# Side-chain requirements for a nanobody against a DUF2141 protein

The site on this DUF2141 domain-containing protein from Sphingomonadales posed a mixed chemical problem. Nonpolar side chains lay among charged groups and exposed loop backbone, so a binder had to cover greasy surface without depriving polar atoms of partners.

Target sequence: MPAPPAGPAASAQAPGETITITVTDLRSAKGIVRACMTADEHSFPRCRGVAGAFGATAQAREGSVSFTFRHVRPGHYAIALLHDENNNGKADRALGMMPREGFGFSRDAKVRMGPPSFSDAALDLGGKDRELTIRMRYML

Starting nanobody sequence: DVQLQASGGGSVQAGGSLRLSCVASQNLNRFFFEGWYRQVPGSQRERVALIQLDSIKYAGSVEGRFTISRDNAKNSIYLQMNNLKPEDSAVYYCRAYGGGDYWGQGTQVTVSS

This is the structural model for those sequences.
């Protein structure tokens, strides 16, 4: 009697992991919030055109908004958030000439001299479902 | 400190194209935003295009004709200007902000009808 074929190795996961990001401390309901979650340290904090990156937008709300990314494979990811209060895409003649946007980064990475490095913001995700809270911070 | 060097201005007939370049003395990822501004003598300087992380914004008068971009390997910010109009004639300045507010020296664009 031939032995039954060996069964397939147990799958590490069938659906993939779900990462929920709650963005807090939004100062206004104006505009949109953009989220970028990427494992590519050379593109961080940007996701546009990056293979494997997770990007999303949501309408801003006072207080908080949430993003859900599904099917996240285990990896080392950094998250960057932008609150774009002037979401019409047009440069204003507005006289301060400074953008009035907010930024947030995973691990609450510091923004004193500019966006943080990937290593300062990165954390391990995708090993199981996770919920993260990231504070929006405003330069102006 | 950070220095920005703008170039690529010149004279062109209406309908023509120009590409402006701005080279930073430091890596662009240290900035929260980069952009191009322009000024006509006697007027206030106006924002033309802005990159802020993954967000890109344009003045309404240039939308669809101008494209701002980055090449981080070259520490460079570009403004591709197509279908130029006489109203686009100005001195164009690049700007970067992060740990300070830095401006290029300007490059003249002149569009003749």
């Amino acid at each position: 009697m031939p032995a039954p074929p060996a069964g397939p190795a147990a799958s590490a996961q069938a659906p993939g992991e779900t990462i929920t990001i709650t963005v807090t401390d939004l100062r206004s309901a104006k505009g949109i919030v953009r989220a970028c979650m990427t494992a590519d340290e050379h593109s961080f904090p940007r996701c546009r055109g990056v293979a494997g990156a997770f990007g999303a937008t949501a309408q801003a709300r006072e207080g908080s908004v949430s993003f859900t990314f599904r099917h996240v494979r285990p990896g080392h990811y950094a998250i960057a958030l932008l609150h774009d209060e002037n979401n019409n895409g047009k440069a204003d003649r507005a006289l301060g000439m400074m953008p009035r946007e907010g930024f947030g980064f995973s691990r609450d990475a510091k923004v004193r001299m500019g966006p943080p490095s990937f290593s300062d913001a990165a954390l391990d995700l995708g090993g199981k479902d996770r919920e993260l809270t990231i504070r929006m911070r405003y330069m102006l | 400190d950070v220095q920005l060097q703008a170039s690529g201005g010149g004279s062109v007939q209406a309908g023509g194209s120009l590409r402006l370049s701005c080279v930073a003395s430091q890596n662009l990822n240290r900035f929260f935003f980069e952009g191009w501004y322009r000024q006509v003598p006697g007027s206030q300087r106006e924002r033309v295009a802005l990159i802020q992380l993954d967000s890109i914004k344009y003045a309404g008068s240039v939308e669809g004709r101008f494209t701002i971009s980055r090449d981080n390997a070259k520490n460079s910010i570009y403004l591709q200007m197509n279908n130029l109009k006489p109203e686009d004639s100005a001195v164009y300045y690049c700007r970067a902000y992060g740990g300070g507010d830095y401006w290029g020296q300007g490059t003249q664009v002149t569009v003749s009808s």

All structures and outcomes here were computed by structure prediction, not measured, and real binding may differ. Residues were numbered sequentially along each chain, without an antibody numbering scheme. Each step was made on the best design so far and compared with it.

## CDR1 and the surface around target Phe103

The first step was p.Phe32Asn/p.Leu53Tyr. Binder Phe32, in CDR1, had rested against target Phe103, Val111, Gly114, Pro115 and Met139, and Leu53, in CDR2, against target Pro45 and Phe103. The variant was predicted to bind far worse and was dropped. It could not be placed reliably on the target. A small amide probably suited this nonpolar patch poorly, although the bulkier tyrosine may also have contributed.

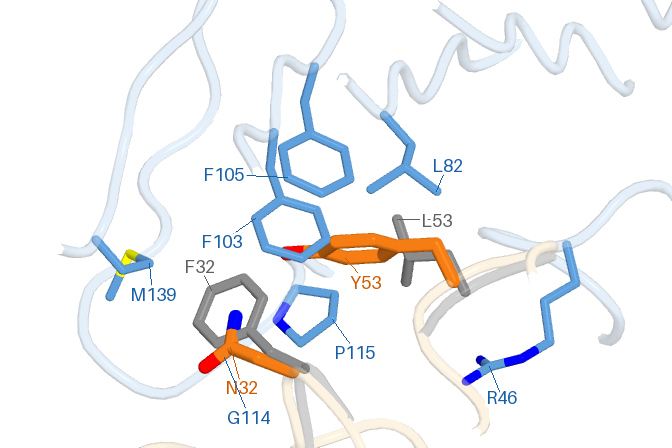
The p.Phe32Asn/p.Leu53Tyr variant laid onto the earlier design's pose near target Phe103, Pro115 and Met139, with old side chains gray, new ones orange and target residues blue. Here and below, any dashes link polar atoms that lie close in one sampled model; a bond that most other predictions lack is treated as absent in the text.

Next, p.Phe32His/p.Tyr58Asp replaced the same phenylalanine along with CDR2 Tyr58, which had no consistent target contact. Predicted binding was again much worse, and the starting design stood. No dependable pose emerged. Histidine kept a ring but may have been too polar for the patch; its effect could not be separated from that of the new aspartate.

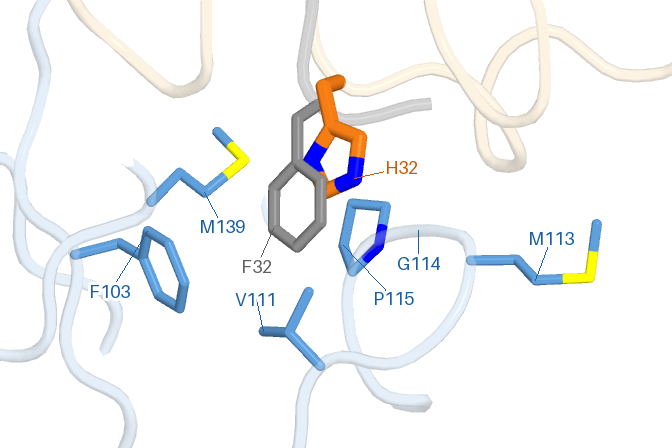
The p.Phe32His change beside target Phe103, Val111, Pro115 and Met139.

The change p.Arg30Lys concerned a CDR1 arginine that only grazed target Met113, Gly114 and Pro115. This design was predicted to bind better and was carried forward. Lys30 still brushed target Gly114 and Pro115, keeping the positive charge in a smaller group. The contacts did not explain the gain.

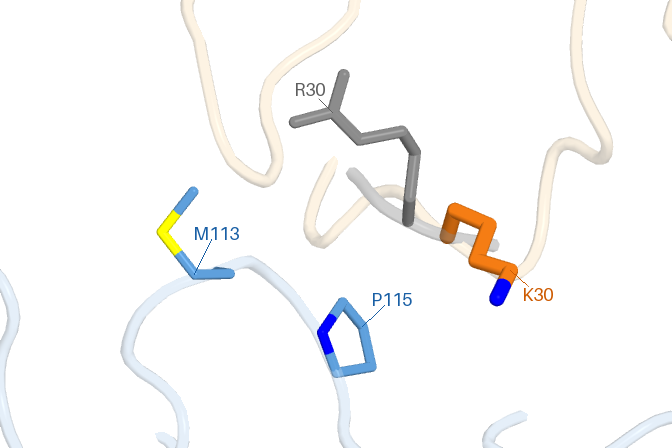
The p.Arg30Lys change near target Met113 and Pro115.

## The target loop from Met97 to Glu101

In p.Phe33Leu/p.Arg95His, the CDR1 phenylalanine had lain against target Met98 and Pro99, and the CDR3 arginine had hydrogen-bonded to the backbone of target Met97. Predicted binding was essentially unchanged, and the pair was not adopted. Leu33 retained only target Pro99, and His95 had no steady partner. Binder Arg47 and Gln52 gained contacts with target Ala91 and Leu82, respectively, while some framework contacts with target Met97 and Pro99 disappeared. Gains and losses may have balanced.

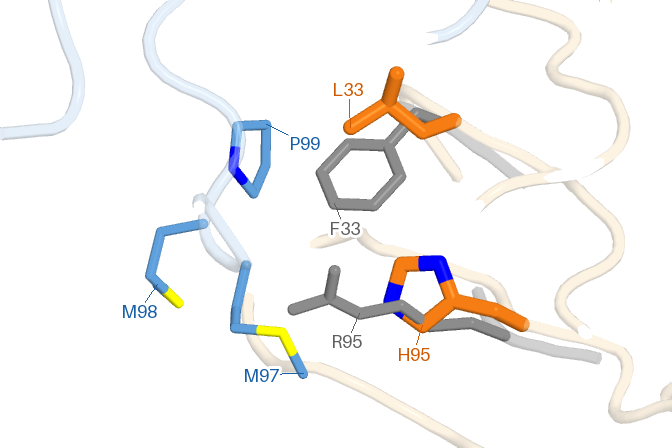
The p.Phe33Leu/p.Arg95His changes beside target Met97, Met98 and Pro99.

The step p.Gln52Ile/p.Arg95His combined the same CDR3 change with one in CDR2, where Gln52 had touched target Pro99 and hydrogen-bonded to target Glu101. The result was predicted to bind far better and became the best design so far. Ile52 packed against target Leu82, Glu101 and Phe103, while His95 again lacked a steady contact. Binder Tyr97 gained a contact with target Pro99 as binder Leu50 lost its own. Covering the nonpolar strand residues plausibly outweighed the lost hydrogen bonds, although Ile52 was never tested without His95.

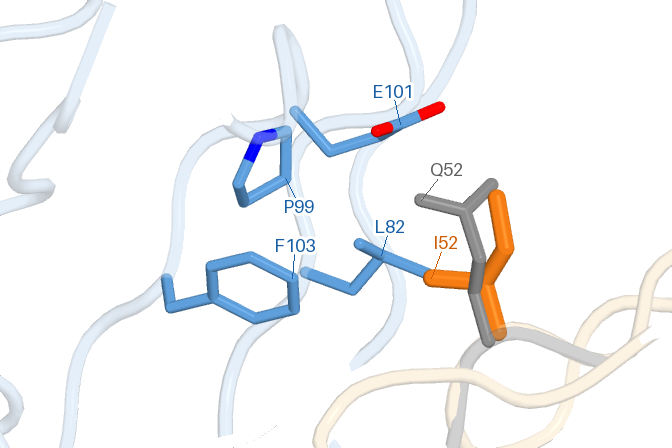
The p.Gln52Ile change among target Leu82, Pro99, Glu101 and Phe103.

## The target loop around Arg46

Before p.Asn29Lys, the CDR1 asparagine had hydrogen-bonded to target Arg46 and the His42 backbone while lying against Phe44 and Pro45. This single change was predicted to make binding far worse and was discarded. Lys29 made only a hydrogen bond to the backbone of target Glu41. A long cationic side chain probably could not reproduce the bonds of a compact amide, which can both donate and accept, and target Arg46 may have repelled it.

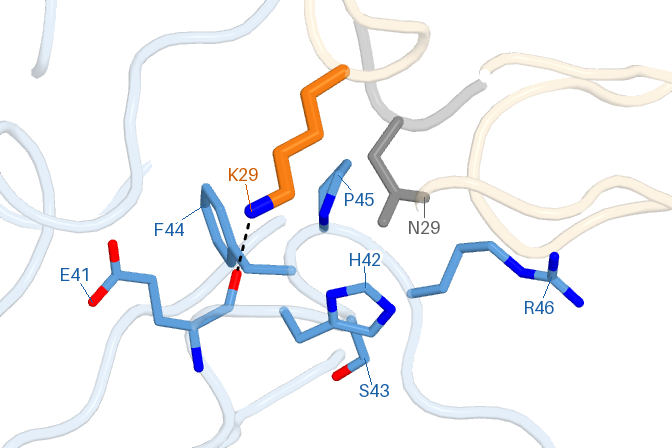
The p.Asn29Lys change alongside target Glu41 through Arg46.

The step p.Asn29Tyr/p.Lys57Asp altered that asparagine together with CDR2 Lys57, which had formed a salt bridge with target Asp84. The variant, predicted to bind far worse, was not kept. Its position on the target was uncertain. Tyrosine may have been too large for the asparagine's place, and the charge reversal would have set one carboxylate against another; either could have been responsible.

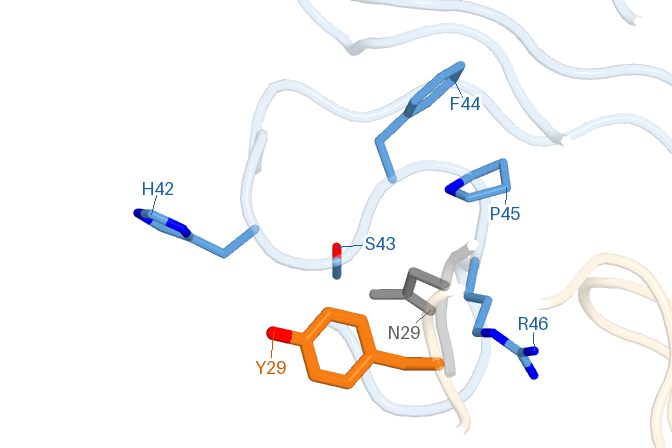
The p.Asn29Tyr change near target His42, Phe44, Pro45 and Arg46.

## The nonpolar centre and its margins

With p.Phe33Ile/p.Asp101Glu, the residues replaced were binder Phe33, by then resting only on target Pro99, and CDR3 Asp101, which skimmed target Gly96 and Met97. The design was predicted to bind better, and both changes were carried forward. Ile33 preserved the proline contact, and binder Glu101 settled against target Gly96. An aliphatic group apparently sufficed on the proline, and glutamate's extra methylene may have added useful reach, but neither change was tested alone.

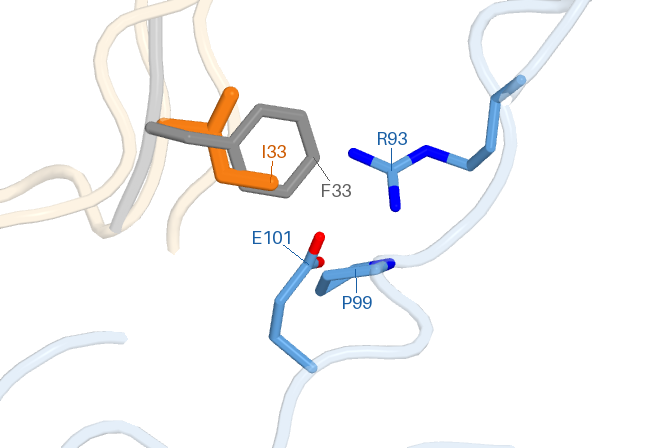
The p.Phe33Ile change with target Arg93, Pro99 and Glu101.

Then came p.Phe31Met/p.Leu53Trp. The backbone of CDR1 Phe31 had hydrogen-bonded to target Arg46, and binder Leu53 had sat against target Pro45 and Phe103. Binding was predicted to be much worse, so neither change was retained. Trp53 spread onto target Ala80, Leu82, Phe105 and Pro115 as well, but Met31 merely brushed Pro115, and the bond to Arg46 was gone. Binder Asn29 also lost its hydrogen bonds to the backbone of target His42 and Phe44. The extra nonpolar contact seemingly did not repay the disturbed polar network of CDR1.

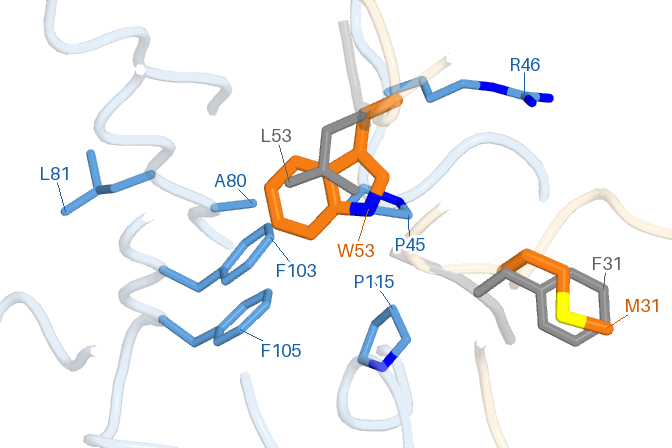
The p.Phe31Met/p.Leu53Trp changes amid target Pro45, Arg46, Phe103, Phe105 and Pro115.

In p.Leu28Ser/p.Tyr58His, CDR1 Leu28 had made only glancing contact with target Arg46, whereas binder Tyr58 by now formed main-chain hydrogen bonds with target Gly89 and Ala91. This pair was predicted to bind far worse and was set aside. No trustworthy complex was obtained. Either original side chain may have helped to shape its own loop, a role that interface contacts would not reveal.

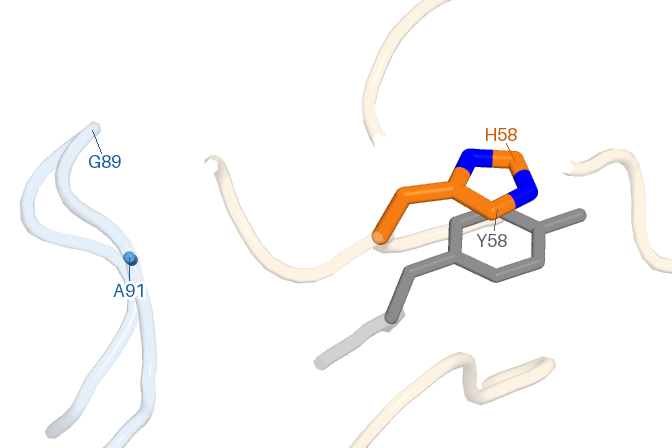
The p.Tyr58His change next to target Gly89 and Ala91.

The step p.Ile33Ser/p.Ile52Thr introduced hydroxyl groups where binder Ile33 had covered target Pro99 and Ile52 had met target Leu82, Glu101 and Phe103. It was predicted to bind worse, and both isoleucines stayed. Thr52 kept the same neighbours, but Ser33 scarcely reached the proline. Smaller, more polar side chains probably buried less nonpolar surface, a loss that new contacts from binder Tyr37 and Trp103 to target Met97 did not appear to offset.

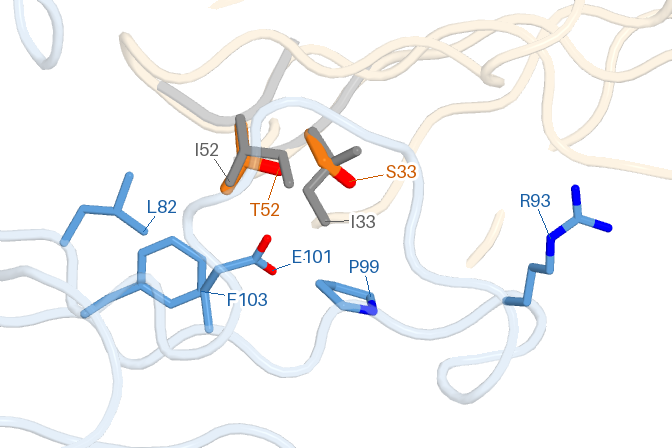
The p.Ile33Ser/p.Ile52Thr changes near target Leu82, Pro99, Glu101 and Phe103.

## Contacts with target Arg46 and Phe103

The pair p.Leu28Ile/p.Glu34Pro affected two CDR1 neighbours of target Arg46: the leucine had grazed it, and the glutamate had formed a salt bridge with it. Far worse binding was predicted, and the pair was dropped. The variant had no reliable pose. Proline removed the negative charge and a backbone hydrogen-bond donor, which offered a likely explanation, although a cost from Ile28 could not be excluded.

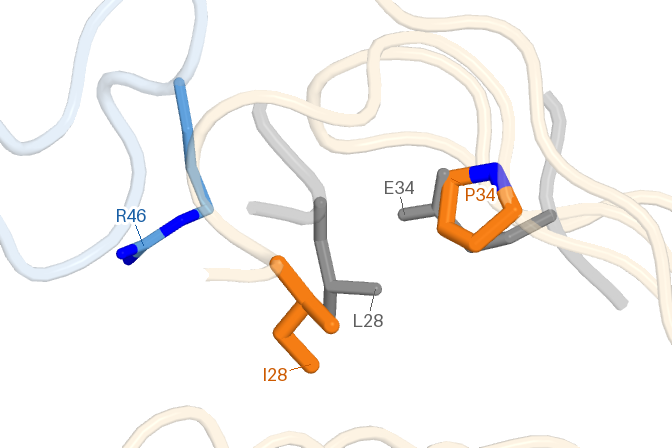
The p.Leu28Ile/p.Glu34Pro changes with target Arg46.

The single change p.Phe32Asp replaced the ring that now lay among target Phe103, Phe105, Val111, Gly114, Pro115 and Met139. It was predicted to bind far worse, so Phe32 remained. No credible placement was found. Burying a carboxylate without a compensating partner would be costly, and the asparagine and histidine variants also fitted a need for a large nonpolar group here.

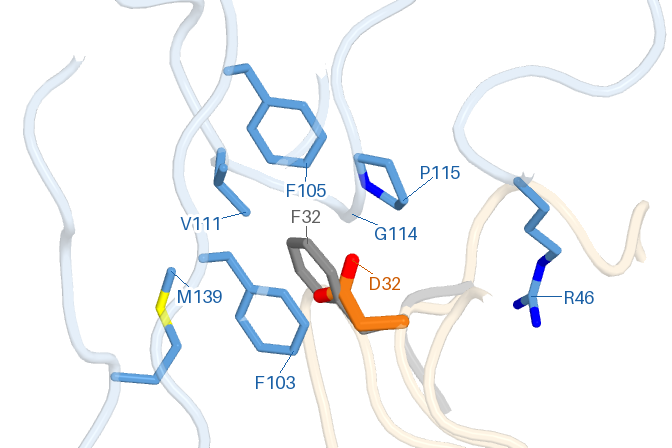
The p.Phe32Asp change among target Phe103, Phe105, Val111, Pro115 and Met139.

In p.Leu28Val/p.Leu53Ile, binder Leu28 had lightly touched target Arg46, and Leu53 had packed against target Pro45 and Phe103. Although both positions stayed aliphatic, the design was predicted to bind much worse and was rejected. Val28 still grazed the arginine, and Ile53 added it to the existing contacts, but binder Asp54 no longer packed against target Cys47 and Arg48. Branching next to the backbone may have shifted either binder loop.

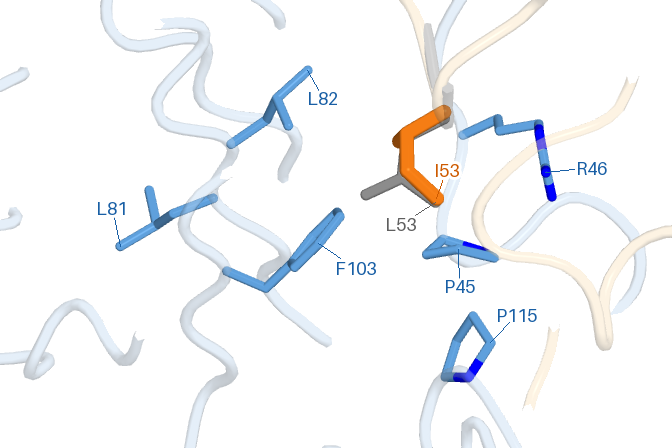
The p.Leu53Ile change beside target Pro45, Arg46, Leu82 and Phe103.

## The CDR2 and CDR3 tyrosines

The step p.Tyr58Phe/p.Tyr97Asn changed binder Tyr58, whose main chain had bonded to target Gly89 and Ala91, and CDR3 Tyr97, which had covered target Met98 and Pro99. Predicted binding was worse, leaving the best design so far in place. Phe58 only brushed target Gly89, and Asn97 made just a faint contact with target Met139. Binder Gly98 gained a main-chain hydrogen bond to target Gly114, but this apparently did not compensate for the lost bonds and ring packing.

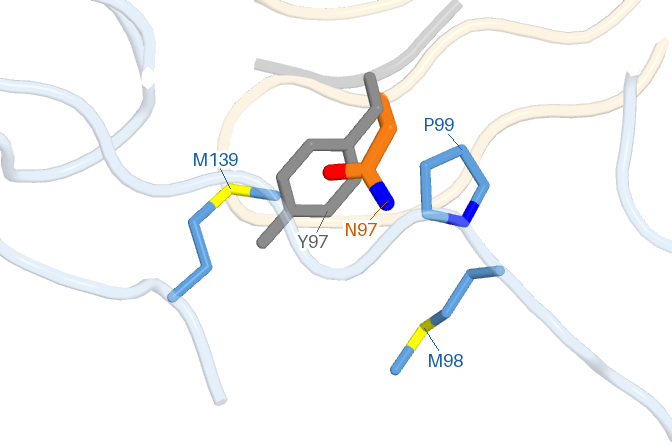
The p.Tyr97Asn change near target Met98, Pro99 and Met139.

## The assembled interface

The best design overall carried p.Arg30Lys/p.Phe33Ile/p.Gln52Ile/p.Arg95His/p.Asp101Glu. It was predicted to bind far better than the starting nanobody, and its interface was modelled with confidence.

Final sequence: DVQLQASGGGSVQAGGSLRLSCVASQNLNKFFIEGWYRQVPGSQRERVALIILDSIKYAGSVEGRFTISRDNAKNSIYLQMNNLKPEDSAVYYCHAYGGGEYWGQGTQVTVSS

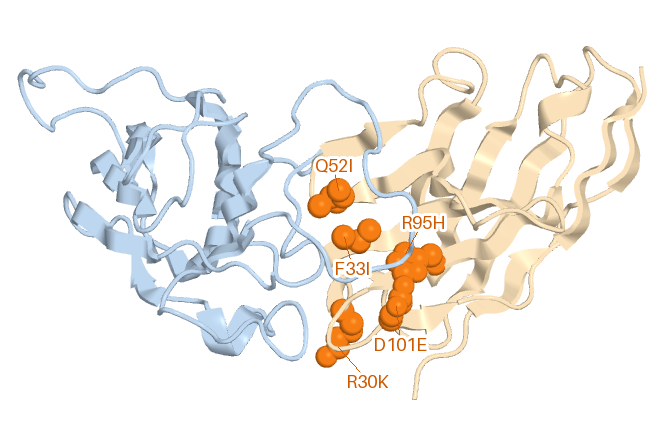
The whole final complex, with the target pale blue, the binder pale orange and the side chains that differ from the start as orange spheres.

The predictions favored a nonpolar centre on the binder: an aromatic Phe32 on the patch around target Phe103, aliphatic Ile52 and Leu53 beside that same target residue, and Ile33 and Tyr97 on target Pro99. Around it, the preferred design kept matched polar groups, with the small amide of Asn29 and the carboxylate of Glu34 at target Arg46, Asp54 at the adjoining target backbone, and Lys57 opposite target Asp84. Single changes supported Phe32, Asn29 and the unexplained preference for Lys30. The other assignments, including the binder's His95 and Glu101, rested on paired changes or modelled contacts.

The predictions disfavored polar or charged groups in the nonpolar centre, long or bulky replacements for binder Asn29, and pairs that removed a salt bridge. They also argued for caution at binder Leu28, Leu53 and Tyr58, where every replacement, even a conservative one, belonged to a pair predicted to bind worse. Overall, they favored added nonpolar contact that left the binder's hold on the target's Arg46 loop intact.